# Reading a nanobody interface on a DUF433 protein

A lone tyrosine sits on a helix of the target site, in a patch that also holds acidic side chains and a few nonpolar loop residues. The target is a bacterial DUF433 domain-containing protein, possibly just one domain of it, and the binder is a nanobody.

Target sequence: MGNNLITISPEIMGGTPVFGGTRVPVQTLFEYLEAGDTIDDFLDGFPTVTREQVVAVLETAKVRVLTEVR

Starting nanobody: EVQLVESGGGLVQPGGSLRLSCAASGFEFKRHISIHWVRRAPGKGEELVARIGLRDLDTYYADSVKGRFTISADISKNTAYLQMNSLRVEDTAVYYCARGASIYYGGDYSYYLHHWGQGTLVTVSS

Structure prediction before any mutation:
Amino acid sequence: MGNNLITISPEIMGGTPVFGGTRVPVQTLFEYLEAGDTIDDFLDGFPTVTREQVVAVLETAKVRVLTEVR
Amino acid sequence: EVQLVESGGGLVQPGGSLRLSCAASGFEFKRHISIHWVRRAPGKGEELVARIGLRDLDTYYADSVKGRFTISADISKNTAYLQMNSLRVEDTAVYYCARGASIYYGGDYSYYLHHWGQGTLVTVSS
């Protein structure tokens, strides 16, 4: 699997980080969750994103948070 | 098994009114959803006519219909509506209901519309 989880390209939404293979900003996932929506709500609205991609982004954020806590 | 079924199209004289309905099944209207009305006139491409996001109830209208058309949604009936007033011959088209996410991105709206109805024909003619 050579696909990047997150793609940053000036040709895609002006360089906004998106889920790889999509035009869906990674920020949008967090906006949904912060507003109280579920992962299923997000995937329903943006079906070009897979659950595996969502979980991978969340795991990355989880690791980052847990390694920054002292 | 997400389905959208349009109704309310028909023949109407210029200056008349029609109300289109978009009944949804296989999902419930929730705040992460937006409903769009898109029309296709014979020999022409698609035009986004109106959109309503259910998160903030914000709306969009094409300049060609602004002030004449009103989009609304009744969450309890799982149905969206397009009230079309002061109809003109150039409003003749097949009108499609489509579902997307409530958050808006400019440019190619069709990338974000994954569920479409079959369409309902509106003919405006004397």

Every structure and binding effect described here is computed, not measured. Residues are numbered sequentially along each chain, not by an antibody scheme. Each mutant carries substitutions in the working design, the best binder so far, and is compared with it.

## Ala101Leu

What does leucine do in place of alanine in the binder's CDR3 loop?

Prediction: The mutant is less likely to bind, by the model. Neither it nor the starting nanobody can be placed reliably on the target, so contacts cannot explain the result. Alanine stays.

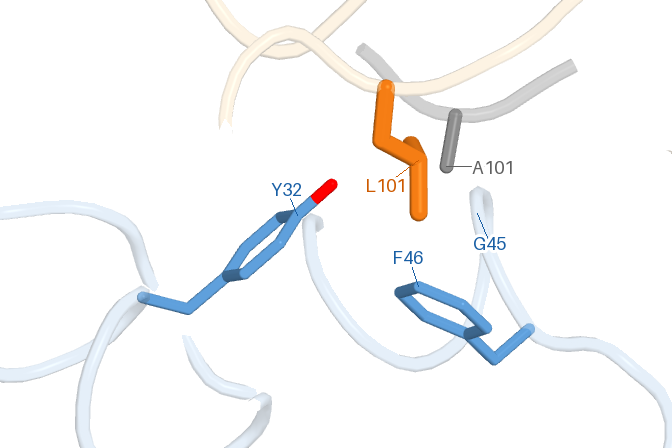
Ala101Leu, with the old side chain gray, the new one orange, and target Tyr32, Gly45 and Phe46 blue. In every panel, a dashed line is a polar contact in that particular model; the description keeps to bonds found in a majority of the models.

## Ala101Val

How does valine fare at the same position?

Prediction: Predicted affinity rises sharply, and this becomes the working design. The binder now adopts a well-defined pose, with its Val101 against target Gly45 and Phe46. Valine may fill a shallow space that alanine leaves open and the longer leucine fits poorly.

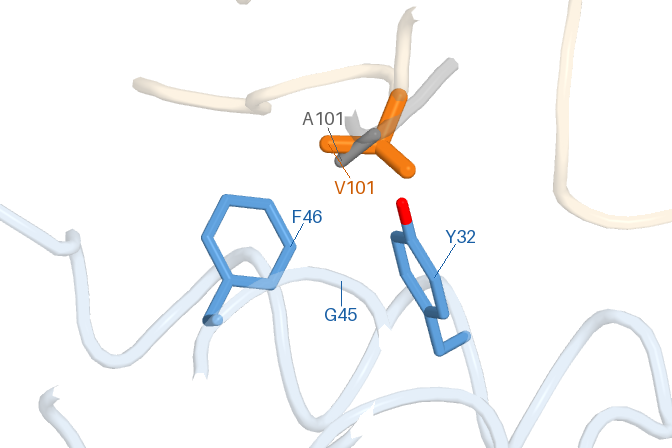
Ala101Val beside target Tyr32, Gly45 and Phe46.

## Glu28Thr, Leu54Phe, Ser102Leu and Gly107Ser

What follows from substitutions across all three CDRs?

Prediction: Binding becomes more likely in the model, and all four are carried forward. Binder Leu102 keeps serine's backbone hydrogen bond to target Tyr32 and adds packing against it, while binder Tyr112 now meets target Phe46. The other substituted positions make no lasting contact. Leucine against an aromatic ring is a plausible source of the gain, but it is not tested alone.

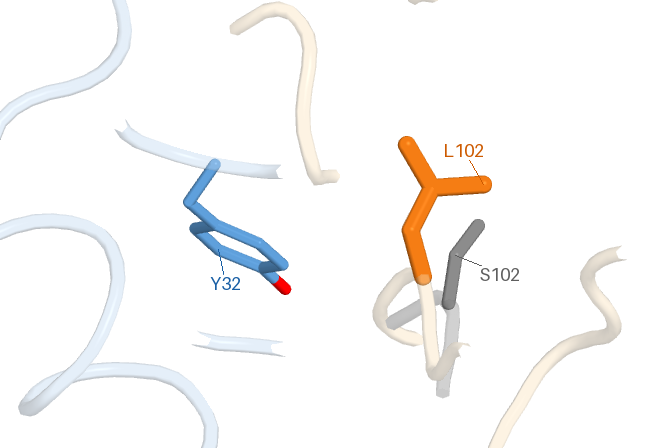
Ser102Leu beside target Tyr32.

## Ile103Ser

What happens when this CDR3 side chain becomes small and polar?

Prediction: Modelled affinity falls, so isoleucine stays. Binder Ile103 rests on target Pro25 and Phe46. Serine keeps the Phe46 contact and hydrogen-bonds to target Thr28, but gives up Pro25, and binder His114 leaves target Gly45. New bonds from binder Arg31 and Tyr112 to the target backbone apparently do not repay these losses.

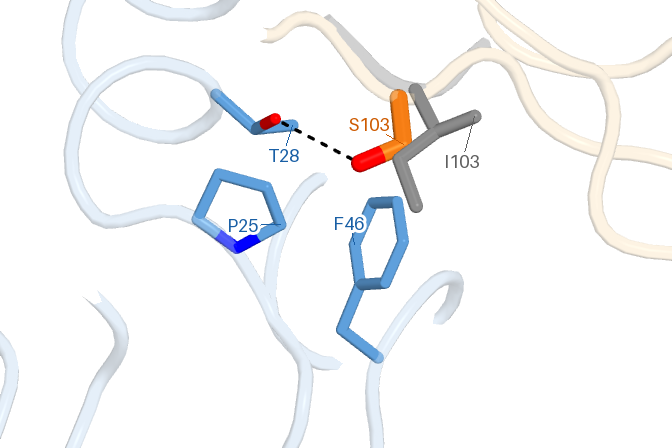
Ile103Ser with target Pro25, Thr28 and Phe46.

## Thr28Glu, Asp56Asn, Val101Asn and Leu102Ser

How do two polar replacements in CDR3 combine with changes in CDR1 and CDR2?

Prediction: Computed affinity drops steeply, and the mutant is set aside. Binder Asn101 still lies against target Gly45 and Phe46, while Ser102 trades packing on target Tyr32 for an added hydrogen bond. Binder Tyr104 loses target Gln27 and Thr28, although binder Asp108 and Tyr111 pick up target Arg23. Binder positions 28 and 56 remain unengaged. Burying polar groups against aromatic surfaces may be the cost.

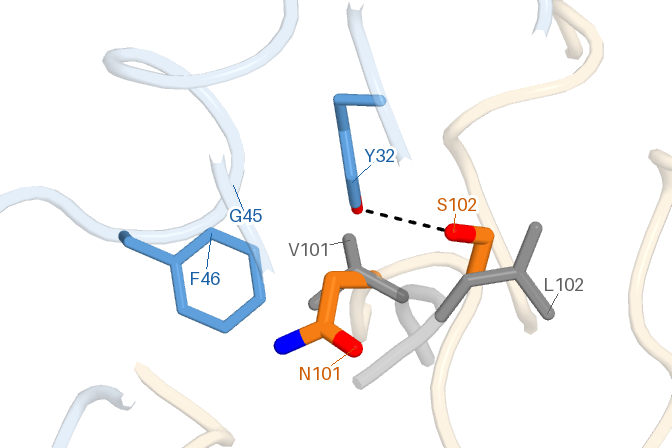
Val101Asn and Leu102Ser with target Tyr32, Gly45 and Phe46.

## Arg31Lys, Arg99Leu and Leu102Glu

What comes of replacing two arginines and adding an acid?

Prediction: The model finds binding far less likely, and none is kept. In the working design, Arg31 of CDR1 bonds to the backbone of target Ala35, Arg99 of CDR3 forms a salt bridge with target Asp44, and Leu102 leans on target Tyr32. The mutant has no dependable pose. A more negative binder plausibly suits this acidic site poorly.

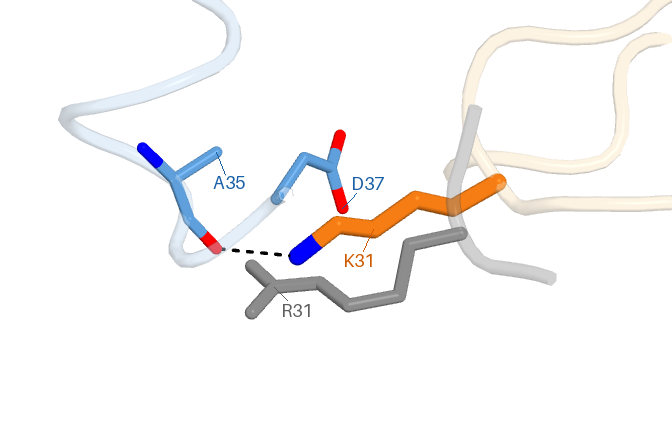
Arg31Lys near target Ala35 and Asp37.

## Asp58Glu

Does lengthening an acidic side chain in CDR2 change anything?

Prediction: Expected affinity is about the same, and the working design keeps aspartate. Neither side chain holds a contact with the target, and the charge is unchanged.

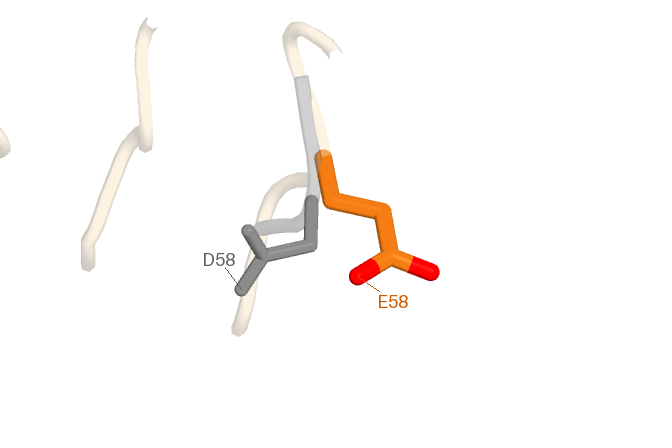
Asp58Glu, with no target residue close enough to draw.

## Ile33Arg, Arg99His, Leu102Asp and Ile103Pro

What is the effect of an arginine in CDR1 alongside three CDR3 substitutions?

Prediction: There is a large fall in predicted affinity, and the working design stands. Binder Ile33 only grazes target Asp44, but the other replaced residues hold target Asp44, Tyr32, Pro25 and Phe46. The mutant cannot be placed with confidence. Proline may distort the loop and aspartate may be repelled by the site, though their effects cannot be separated from the rest.

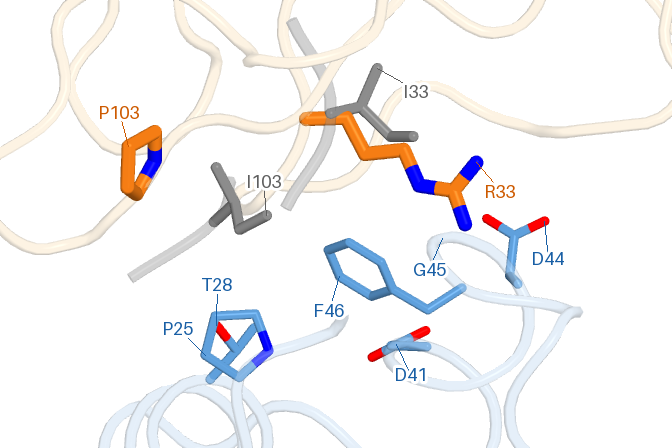
Ile103Pro and Ile33Arg laid onto the working design's pose, with target Pro25, Thr28, Asp41, Asp44, Gly45 and Phe46.

## Tyr104Lys

How does a flexible, positive side chain compare with this CDR3 ring?

Prediction: By the model, the mutant is much less likely to bind, so tyrosine stays. Binder Tyr104 lies across target Gln27, Thr28, Glu31 and Tyr32, and its backbone bonds to that threonine. Lysine keeps the bond but packs only against Glu31. This helical surface seems to favor a broad ring over a complementary charge.

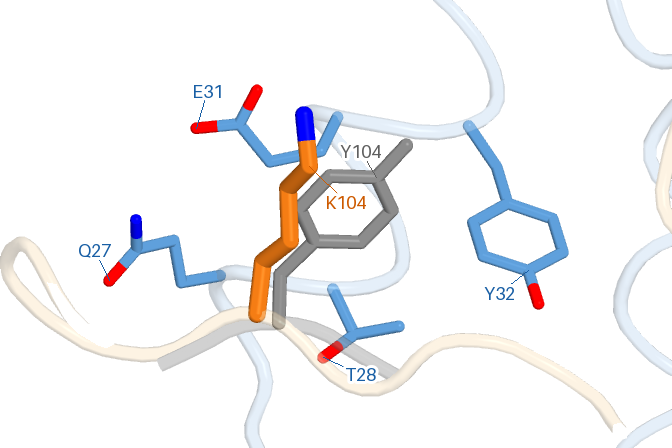
Tyr104Lys with target Gln27, Thr28, Glu31 and Tyr32.

## Tyr104His, Tyr105Val and His114Gln

Where do these three CDR3 substitutions leave the binder?

Prediction: Predicted affinity falls, and they are not retained. Binder His104 preserves tyrosine's contacts, but Val105 touches target Thr16 instead of Met13 and Pro25. Binder Gln114 keeps the hydrogen bond to target Gly45 without the packing. Binder Val101 also loses Gly45, and binder Tyr112 loses target Phe46. Looser packing overall is a likely explanation.

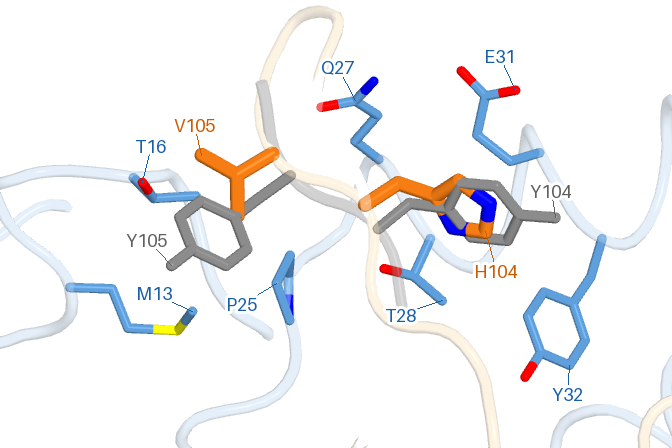
Tyr104His and Tyr105Val with target Met13, Thr16, Pro25, Gln27, Thr28, Glu31 and Tyr32.

## Lys30Arg, Arg31Val and Arg99His

What happens when three basic positions in CDR1 and CDR3 change together?

Prediction: Modelled affinity declines greatly, and the mutant is dropped. Beforehand, binder Lys30 and Arg99 form salt bridges with target Asp41 and Asp44 respectively, and binder Arg31 bonds to target Ala35. Afterward, the pose is uncertain. Arginine preserves the charge at position 30, but valine and a mostly neutral histidine probably reduce attraction to the target's acids.

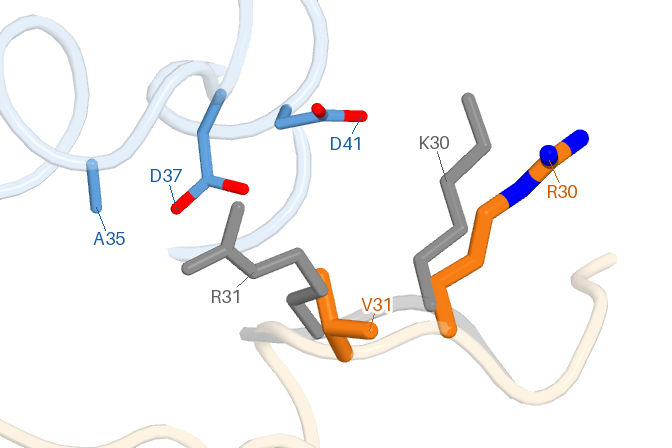
Arg31Val and Lys30Arg laid onto the working design's pose, with target Ala35, Asp37 and Asp41.

## Leu102Asn, Tyr104Ile and Gly106Ile

How does CDR3 respond to an amide and two branched side chains?

Prediction: Binding is far less likely in the model, and nothing is carried forward. The pose shifts: binder Asn102 only brushes target Tyr32, Ile104 loses the helix, and Ile106 lacks glycine's backbone bond to target Gln27. New polar contacts with target Arg23 and Thr28 apparently cannot compensate. Both the missing ring and bulk in place of glycine could contribute.

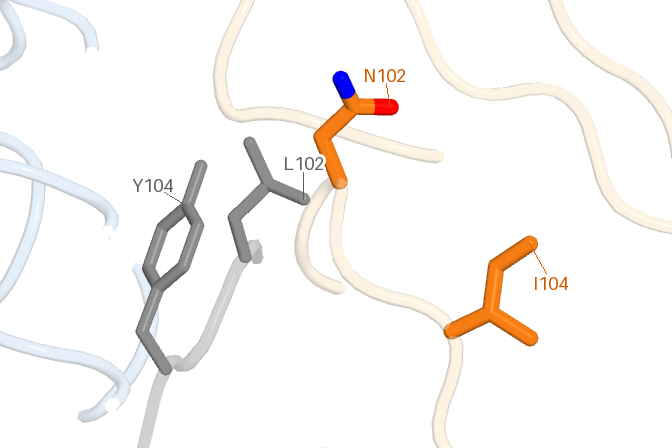
Tyr104Ile and Leu102Asn, with the old binder laid onto the new pose and no target residue close enough to draw.

## Ser34Ala, Asp58Glu and Leu113Ile

What does one conservative substitution in each CDR do?

Prediction: Predicted affinity rises, and all three enter the working design. None of these positions contacts the target consistently, before or after, so their contacts do not explain the gain. Since Asp58Glu alone makes little difference, the other two may help shape the loops, but that is conjecture.

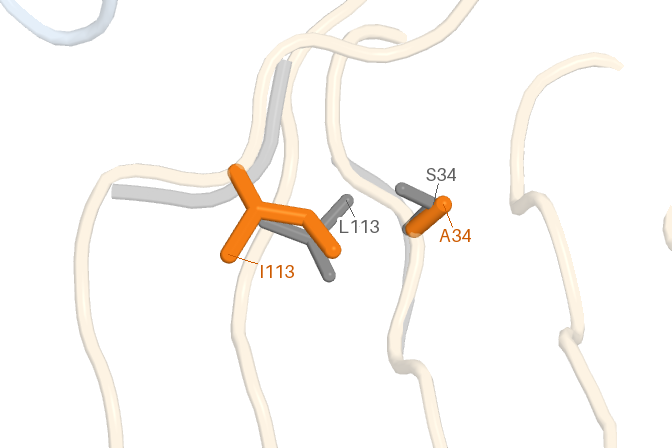
Ser34Ala and Leu113Ile, with no target residue near enough to show.

## Tyr104Thr

What if this CDR3 position carries a hydroxyl on a short side chain?

Prediction: Computed affinity falls sharply, and tyrosine remains. Binder Thr104 keeps the backbone bond to target Thr28 but none of the ring's packing, and binder Leu102 stops packing against target Tyr32. As with lysine, the backbone bond alone seems insufficient, and the ring may also steady its neighbors.

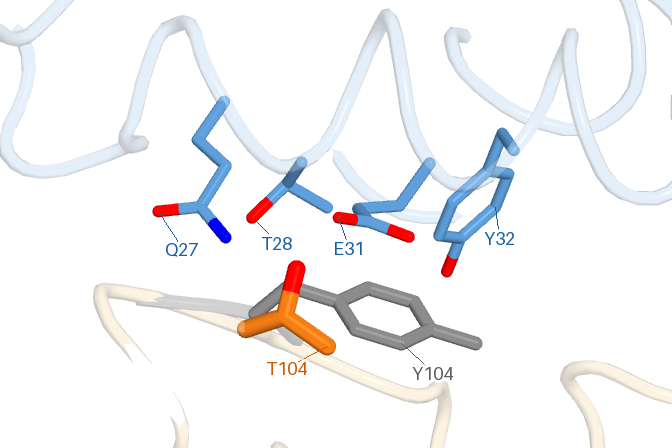
Tyr104Thr with target Gln27, Thr28, Glu31 and Tyr32.

## Arg31Ser, Tyr104Phe and Tyr112Phe

What results from a serine in CDR1 and two phenylalanines in CDR3?

Prediction: The model rates this mutant much less likely to bind, and it is not adopted. Both phenylalanines keep the tyrosines' contacts. Binder Arg31, which in this working design packs and forms a salt bridge with target Asp37, gives way to a serine that only hydrogen-bonds there. Binder His32 loses hydrogen bonds to target Asp41 and Asp44, and binder Arg99 loses its bond to the Asp44 backbone. The thinner polar network may be responsible, though the missing hydroxyls could also matter.

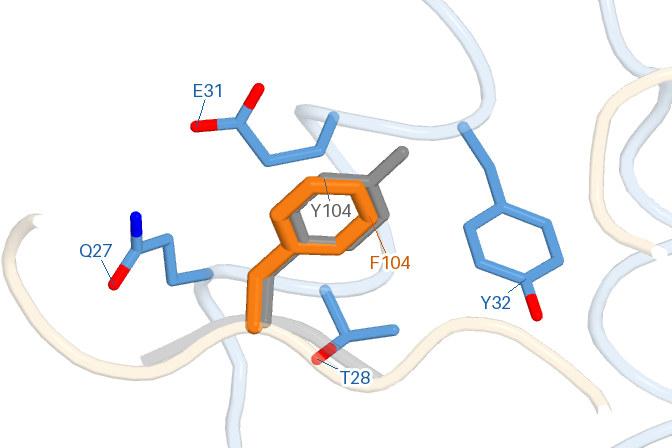
Tyr104Phe with target Gln27, Thr28, Glu31 and Tyr32.

## Leu102Ser, Ile103Ser and Gly106Tyr

How does redistributing bulk along CDR3 play out?

Prediction: Expected affinity drops a long way, leaving the working design unchanged. The binder shifts, and the substituted positions lose their hold on target Tyr32, Pro25, Phe46 and Gln27. Binder Tyr104 also parts from target Gln27 and Thr28. New polar contacts, including a salt bridge from binder Arg55 to target Asp37, seem a poor exchange for a closely seated loop.

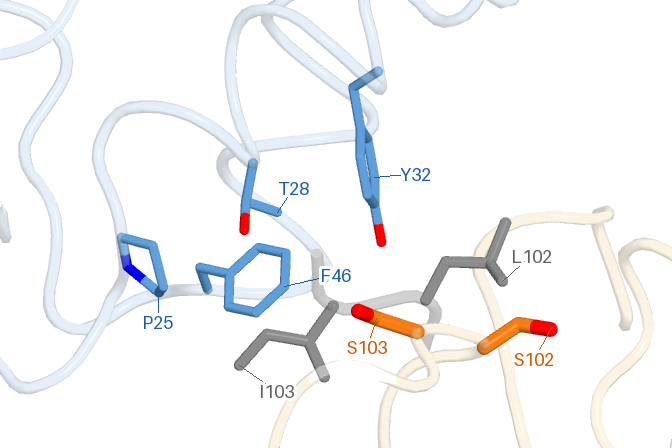
Leu102Ser and Ile103Ser with target Pro25, Thr28, Tyr32 and Phe46.

## Arg99His, Gly106His and Tyr112Val

What do two histidines and a valine bring to CDR3?

Prediction: Predicted affinity falls steeply, and none is kept. The original residues hold target Asp44, Gln27 and Phe46 respectively, whereas the mutant has no trustworthy pose. Every mutant that replaces binder Arg99 shares this uncertainty, suggesting that it anchors the binder, although it never changes alone.

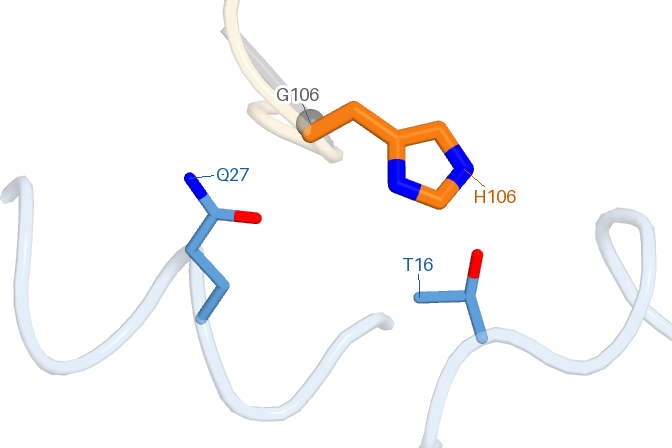
Gly106His near target Thr16 and Gln27.

## The final design and what the target wants

The best design overall carries Glu28Thr, Ser34Ala, Leu54Phe, Asp58Glu, Ala101Val, Ser102Leu, Gly107Ser and Leu113Ile. It has a confidently modelled interface and is predicted to be far more likely to bind than the starting nanobody.

Final sequence: EVQLVESGGGLVQPGGSLRLSCAASGFTFKRHIAIHWVRRAPGKGEELVARIGFRDLETYYADSVKGRFTISADISKNTAYLQMNSLRVEDTAVYYCARGVLIYYGSDYSYYIHHWGQGTLVTVSS

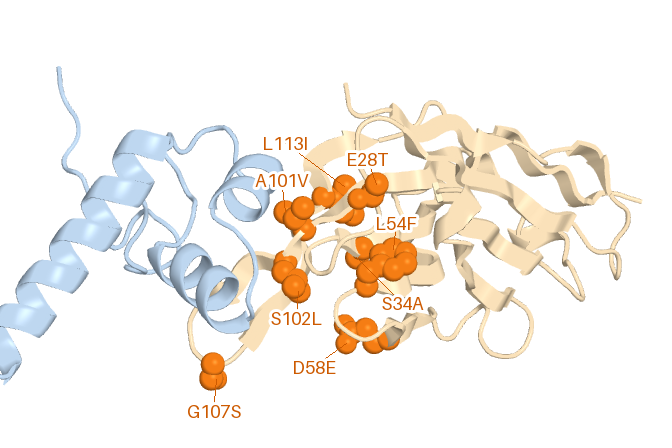
The final complex, with the target pale blue, the binder pale orange, and side chains that differ from the start as orange spheres.

The predictions favor a nonpolar CDR3 core: Val101 on target Gly45 and Phe46, Leu102 on target Tyr32, Ile103 on target Pro25 and Phe46, and the Tyr104 ring across the target helix from Gln27 to Tyr32. Single substitutions support the choices at binder positions 101, 103 and 104 most directly. Around this core, the binder's Tyr105 covers target Met13 and Pro25, its Gly106 backbone bonds to target Gln27, and its Tyr112 and His114 meet target Phe46 and Gly45.

They also favor positive charge facing the site's aspartates, though this evidence comes from combined substitutions. Binder Lys30, Arg31 and Arg99 pair with target Asp41, Asp37 and Asp44, supported by hydrogen bonds from binder His32.

By the model, the binder changes to avoid are leucine at 101, polar side chains at 101 to 103, loss of the ring at 104 and, more tentatively, bulk at 106 or removal of Arg31 or Arg99. Extra polar contacts elsewhere are not predicted to make up for lost packing in the core.